# Mutating a helical minibinder against Csm2

The target was the CRISPR system Cms protein Csm2 from Candidatus Bipolaricaulota.

Target sequence: MQRYGQRGQRQTPSLVSDQEIEQIIAGDANKLVEVAERLGQDFAKDGQGVKKLSTSQIRNVFGEVKRLQMKGQFDQQAARELILLKPKLAYQAGRHDETKVPQLAEVLSNAIDRVGSDQRRFEHFVDFFEAILAYHRKHGGK

Starting binder: SRAYERALMARQLEIAGALLLRFKRARRALGNDSEEMERLEERLMALVDELNSMFFNPNTDYEEYSRKFEEFVEAFNEAMERLLAAQ

Structure prediction before any mutation:
């Protein structure tokens, strides 16, 4: 194994825990709203040397998620396509490291890991992503 | 199999994105704004952009993609070595 895949890189305190993400994807609506507002508010402002989130930088990822939702049934093909958004998130994080895109990408990638092939978990993931963007807009993001 | 190849390509793109991020953050932390580092970063970004485009083209040949990924890894190693050597 190449050494550049080695873990241990840390940059900022996490805005959300793995446990909170699991609760959200499992269907805890109160946790979903709480965390989505926390993230949306933070992403709407500059901080720690990086610029606030612009939704144009993740528009294509959100569009793909909505396309999967529009299929009406979360089958094995849709589950595979959702997992394949993780490389796109990593690409966007590297491409736009001067913004809060990496923080969003980490949260979404972690959430995708918890969906698997479960229709209800996918619906909760979509709700979460939409809520983050809604609160981002509420707090002045564009 | 093509499914196996696509899984490897996906992992390679994830790695490439993570390494690009690591280089850009290291450069920022060290405050190196030289033209050399800018040129190396632009090359890394161009290679990752190419990998992303190839990954989302369903007809991309796996061996061609893998060679491009190896080119990225080589460029990353060189860029990182030069960045750290400038200390």
């Amino acid at each position: 194994m190449q050494r550049y895949g080695q873990r241990g890189q840390r940059q900022t305190p996490s805005l959300v825990s793995d446990q909170e993400i699991e609760q959200i994807i499992a269907g805890d609506a109160n946790k979903l709203v709480e965390v989505a507002e926390r993230l949306g508010q933070d992403f709407a402002k500059d901080g720690q040397g990086v610029k606030k989130l612009s939704t144009s930088q993740i528009r294509n990822v959100f569009g793909e998620v909505k396309r999967l939702q529009m299929k009406g049934q979360f089958d094995q093909q849709a589950a595979r396509e959702l997992i394949l958004l993780k490389p796109k998130l990593a690409y966007q994080a590297g491409r736009h490291d001067e913004t809060k895109v990496p923080q969003l990408a980490e949260v979404l990638s972690n959430a995708i890991d918890r969906v698997g092939s479960d229709q209800r978990r996918f619906e909760h993931f979509v709700d979460f992503f939409e809520a983050i963007l809604a609160y981002h807009r509420k707090h002045g993001g564009k | 199999s093509r499914a196996y190849e696509r899984a490897l390509m996906a992992r390679q793109l994830e790695i490439a994105g993570a390494l690009l991020l690591r280089f850009k953050r290291a450069r920022r932390a060290l405050g190196n704004d030289s033209e050399e580092m800018e040129r190396l970063e632009e090359r890394l970004m161009a290679l990752v952009d190419e990998l992303n485009s190839m990954f989302f083209n369903p007809n991309t040949d796996y061996e061609e993609y893998s060679r491009k990924f190896e080119e990225f890894v080589e460029a990353f190693n060189e860029a990182m070595e030069r960045l750290l050597a400038a200390q």

All structures and outcomes here came from computational prediction, not measurement, and real binding may differ.

## The two binder helices facing target A90 to R95

G17H, in binder helix 1, ranked lower than the starting design, which remained the reference. Neither could be placed reliably on the target, so there were no contacts to explain the difference.

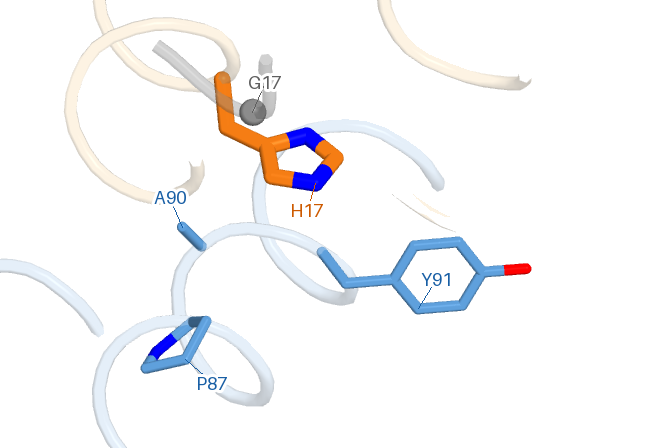
Binder G17H near target P87, A90 and Y91, with the old side chain gray, the new one orange and target residues blue. Throughout, dashed lines are the polar contacts of just the one model drawn; the discussion ignores those that don't recur across predictions.

N52F, in helix 2, gave a predicted gain and became the reference. The binder now had a credible position, with F52 resting against target Y91. A phenyl ring probably offered the tyrosine a broad nonpolar surface that the small, polar asparagine could not.

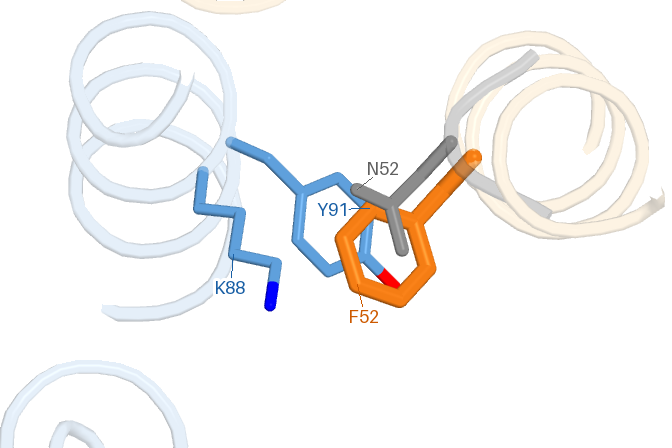
Binder N52F with target K88 and Y91.

A18K, in helix 1, also ranked higher and was carried forward. The lysine only grazed target A90, just as the alanine had, so the contacts did not account for the gain.

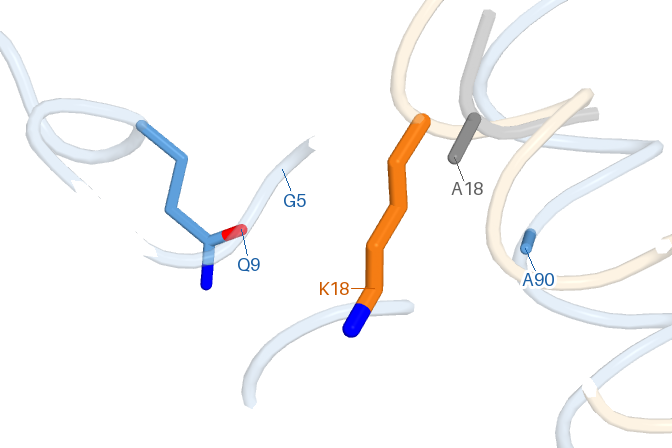
Binder A18K with target G5, Q9 and A90.

With M45D, in helix 2, predicted binding improved, and the aspartate was kept. Methionine had merely brushed target R95, whereas D45 sat against it and formed a salt bridge. Giving that arginine a negatively charged partner was the likely benefit.

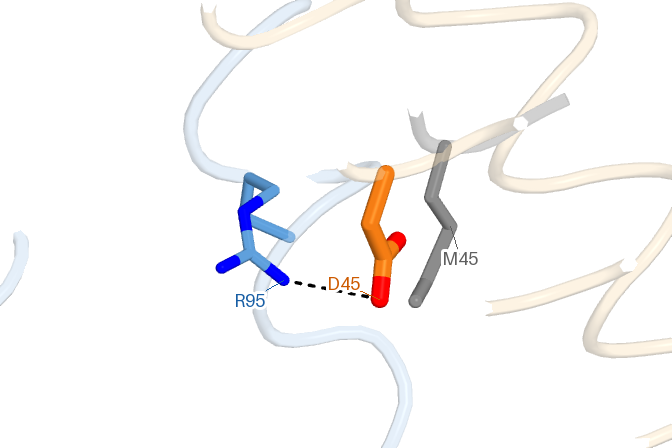
Binder M45D with target R95.

## Helix 1 and the stretch leading to target D97

The predicted effect of A26L was negative, and alanine stayed. Neither side chain made lasting contact with the target, so the interface offered no explanation.

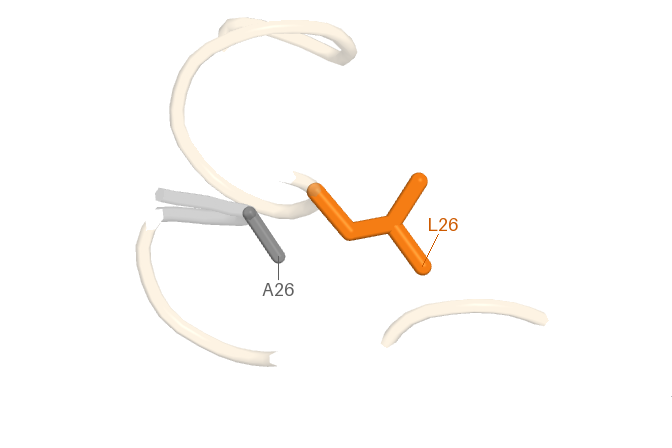
Binder A26L, with no target residue close enough to be drawn.

E14M+G17F+R28K produced a large predicted loss and was dropped. In the reference, binder E14 lay against target P87 and A90, G17 skimmed A90, Y91 and G94, and R28 formed a salt bridge with D97. The variant had no dependable binding position. Crowding by the new ring at 17 was plausible, but the three mutations could not be judged separately.

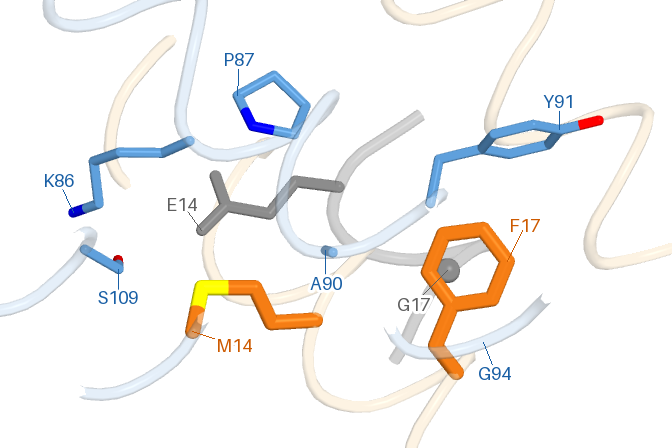
Binder G17F and E14M with target K86, P87, A90, Y91, G94 and S109.

L20F ranked far lower than the reference. The leucine had nestled against target G94 and R95, and with phenylalanine the docking became uncertain. Glycine leaves the target backbone exposed, and a rigid ring may have been too bulky to lie there, although it was just as hydrophobic.

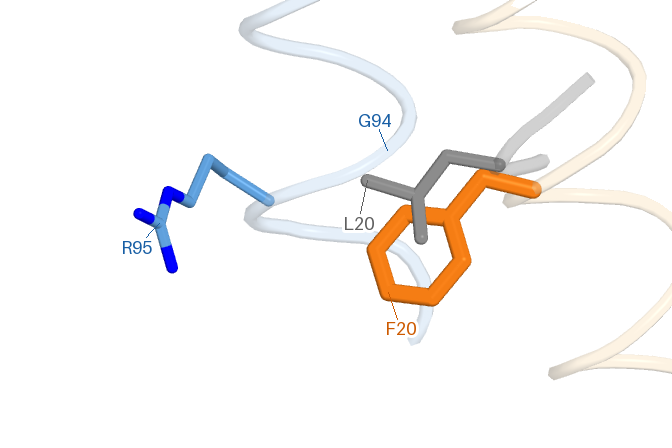
Binder L20F with target G94 and R95.

Predicted binding was sharply reduced by K24N, so lysine was retained. Binder K24 had hydrogen-bonded to the backbone of target G94 and lain along D97, forming a salt bridge with it, despite the like charge of nearby R95. With asparagine, no convincing complex emerged. The shorter, neutral side chain presumably lacked both the reach and the charge for that job.

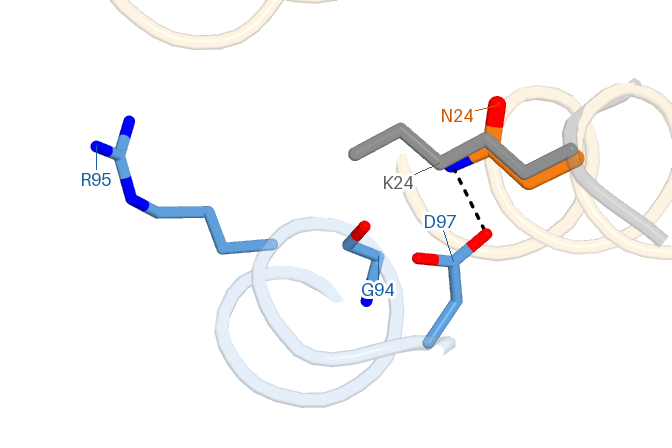
Binder K24N with target G94, R95 and D97.

## The start of helix 1, beside target L84

A7M had a positive predicted effect and joined the reference. Alanine had made no consistent contact, while methionine reached far enough to touch target R80, I83 and L84 lightly. Its flexible, nonpolar chain probably extended the interface a little onto this partly hydrophobic patch.

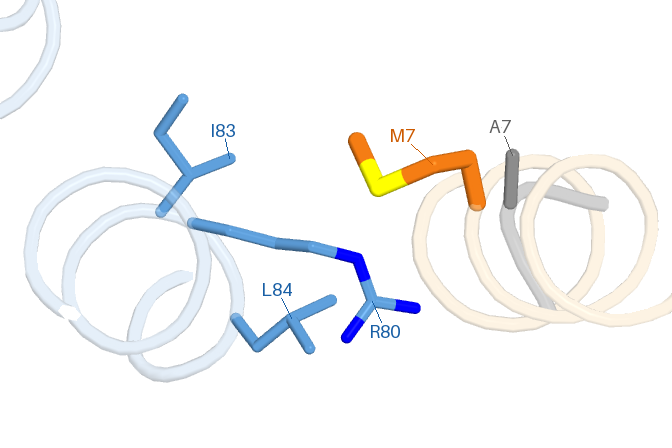
Binder A7M with target R80, I83 and L84.

A10L, one turn along, ranked far lower and was discarded. Alanine had been in glancing contact with target L84 and P87, and leucine left the binder without a well-defined placement. Position 10 apparently had much less room for a large side chain than position 7.

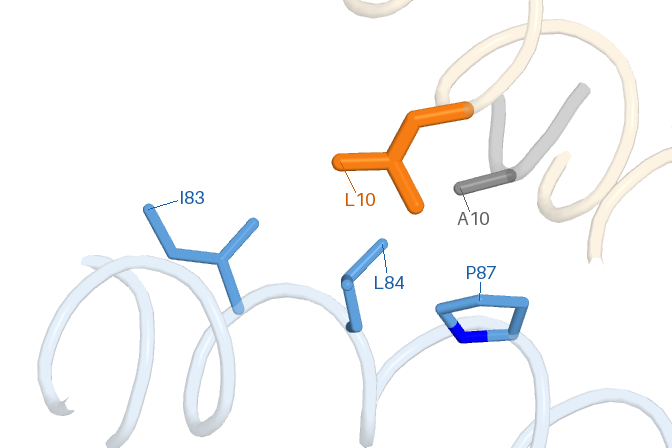
Binder A10L with target I83, L84 and P87.

## The patch around target Y91 and R95

D45Y brought a large predicted loss, and D45 stayed. Tyrosine removed the charge that had paired with target R95, and the complex was no longer modelled with confidence. Aspartate had now outranked both methionine and tyrosine, pointing to a preference for a compact acid. Since methionine had still allowed docking, the ring's bulk may have added to the damage.

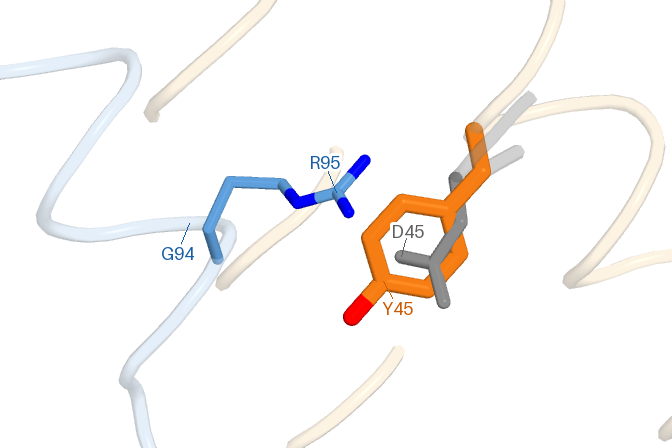
Binder D45Y with target G94 and R95.

For G17T, the predicted effect was strongly negative. Binder G17 had sat in light contact with target A90, Y91 and G94, but the threonine variant could not be positioned reliably. Even a modest branched side chain seemed too much where the helices passed so closely.

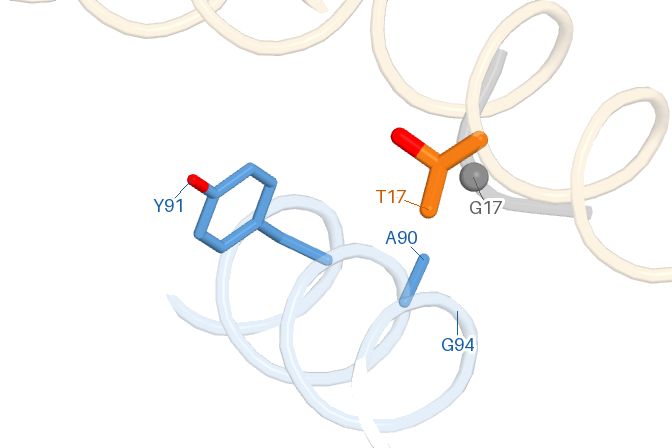
Binder G17T with target A90, Y91 and G94.

F52I ranked far below the reference, which kept its phenylalanine. The ring had by now been lying against target K88 as well as Y91, and isoleucine gave no trustworthy arrangement. Hydrophobicity alone appeared insufficient: like the original asparagine, isoleucine lacked the length and flat face that probably let F52 cover both residues.

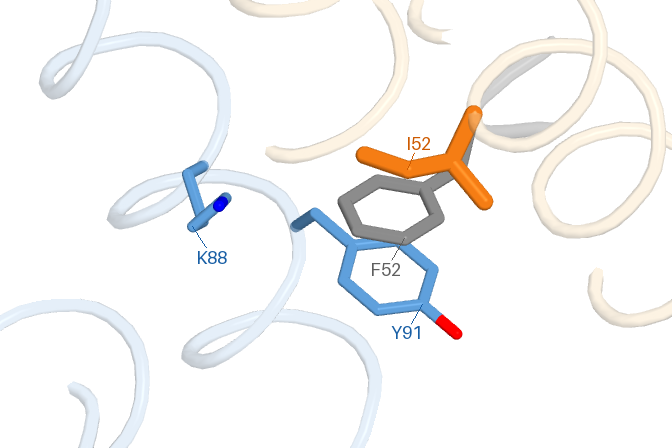
Binder F52I with target K88 and Y91.

G17H, tried again on the current reference, gave a large predicted loss. Glycine's close approach to target A90, Y91 and G94 gave way to an uncertain placement. Every variant that put a side chain at 17 had ranked lower, suggesting that glycine's value lay in leaving the space empty.

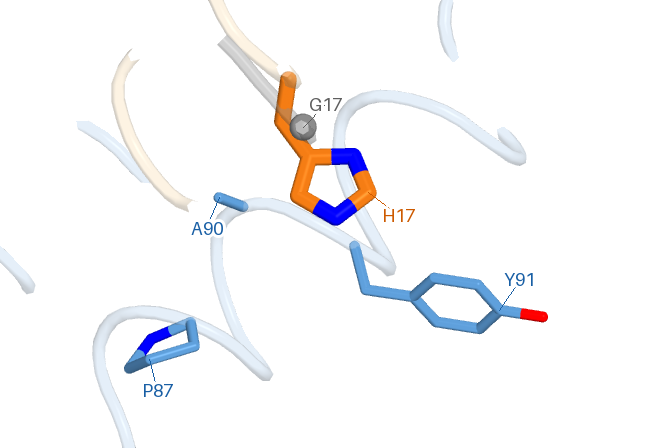
Binder G17H with target P87, A90 and Y91.

## Helix 1 at the edges of the interface

Predicted binding improved with R6V+A10G+F23W, and all three mutations were carried forward. Binder R6 had grazed target R80, whereas V6 grazed L84. G10 kept a light touch on P87 but lost alanine's contact with L84, and neither residue at 23 steadily met the target. Meanwhile, binder M7 settled more firmly against L84. Removing a positive charge near R80 or making room at 10 could have helped, but no single mutation could be credited.

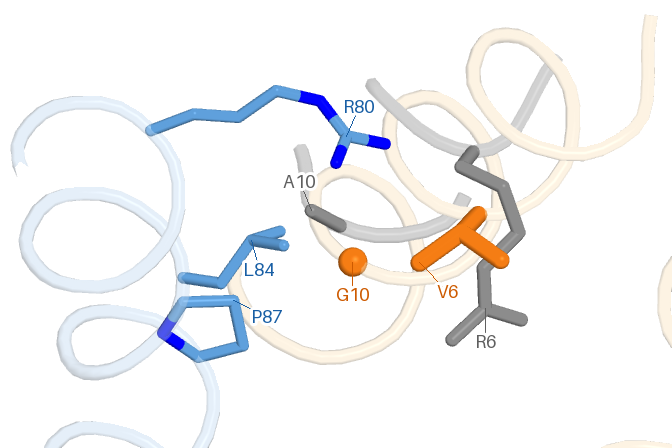
Binder A10G and R6V with target R80, L84 and P87.

R25Q left predicted binding essentially unchanged, and the reference kept R25. The arginine's marginal contact with target P102 disappeared with glutamine, so it had probably contributed little.

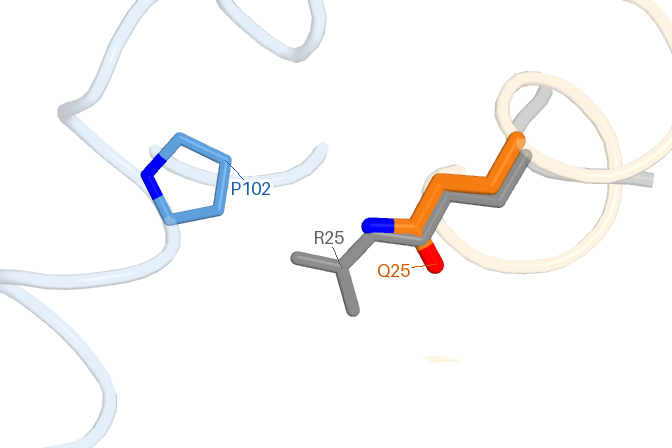
Binder R25Q with target P102.

## The interface as a whole

The best design combined R6V+A7M+A10G+A18K+F23W+M45D+N52F. It ranked far higher than the start and had a confidently predicted interface.

Final binder: SRAYEVMLMGRQLEIAGKLLLRWKRARRALGNDSEEMERLEERLDALVDELFSMFFNPNTDYEEYSRKFEEFVEAFNEAMERLLAAQ

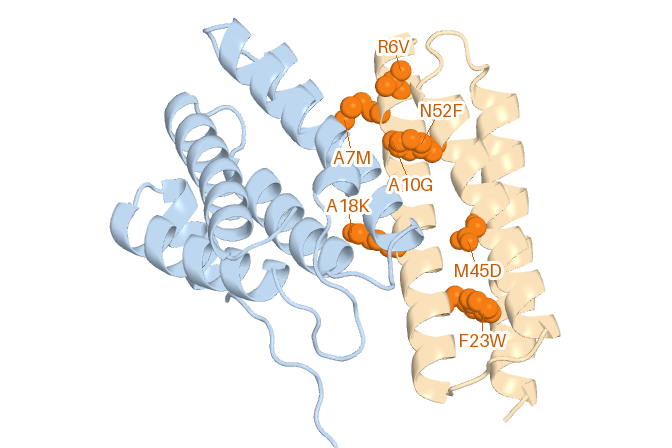
The whole final complex, with the target pale blue, the binder pale orange and side chains that differ from the start as orange spheres.

The predictions favored two binder helices covering the target from R80 to D97. On helix 1, M7 lay against target R80 and L84, L13 against P87, E14 against K86, P87 and A90, L20 against G94, and L21 against A93, D97 and P102. Positive side chains met target D97: K24 and R28 both formed salt bridges with it, and hydrogen-bonded to the backbones of G94 and D97, respectively.

On helix 2, the favored pattern was an aromatic ring at 52 against target K88 and Y91, flanked by V48 on Y91 and F56 on K88. The acids D45 and D49 paired with target R95, and D49 also hydrogen-bonded to Y91. Binder positions 13, 21, 48, 49 and 56 were never varied, and 14 and 28 only in combination, so their roles rested mainly on the modelled contacts.

Overall, the predictions favored a long nonpolar side chain at binder position 7, a small residue at 10, glycine at 17, leucine at 20, lysine at 24, aspartate at 45 and phenylalanine at 52. They argued against added bulk at 10, 17 or 20, a neutral replacement at 24 or 45, and giving up the ring at 52.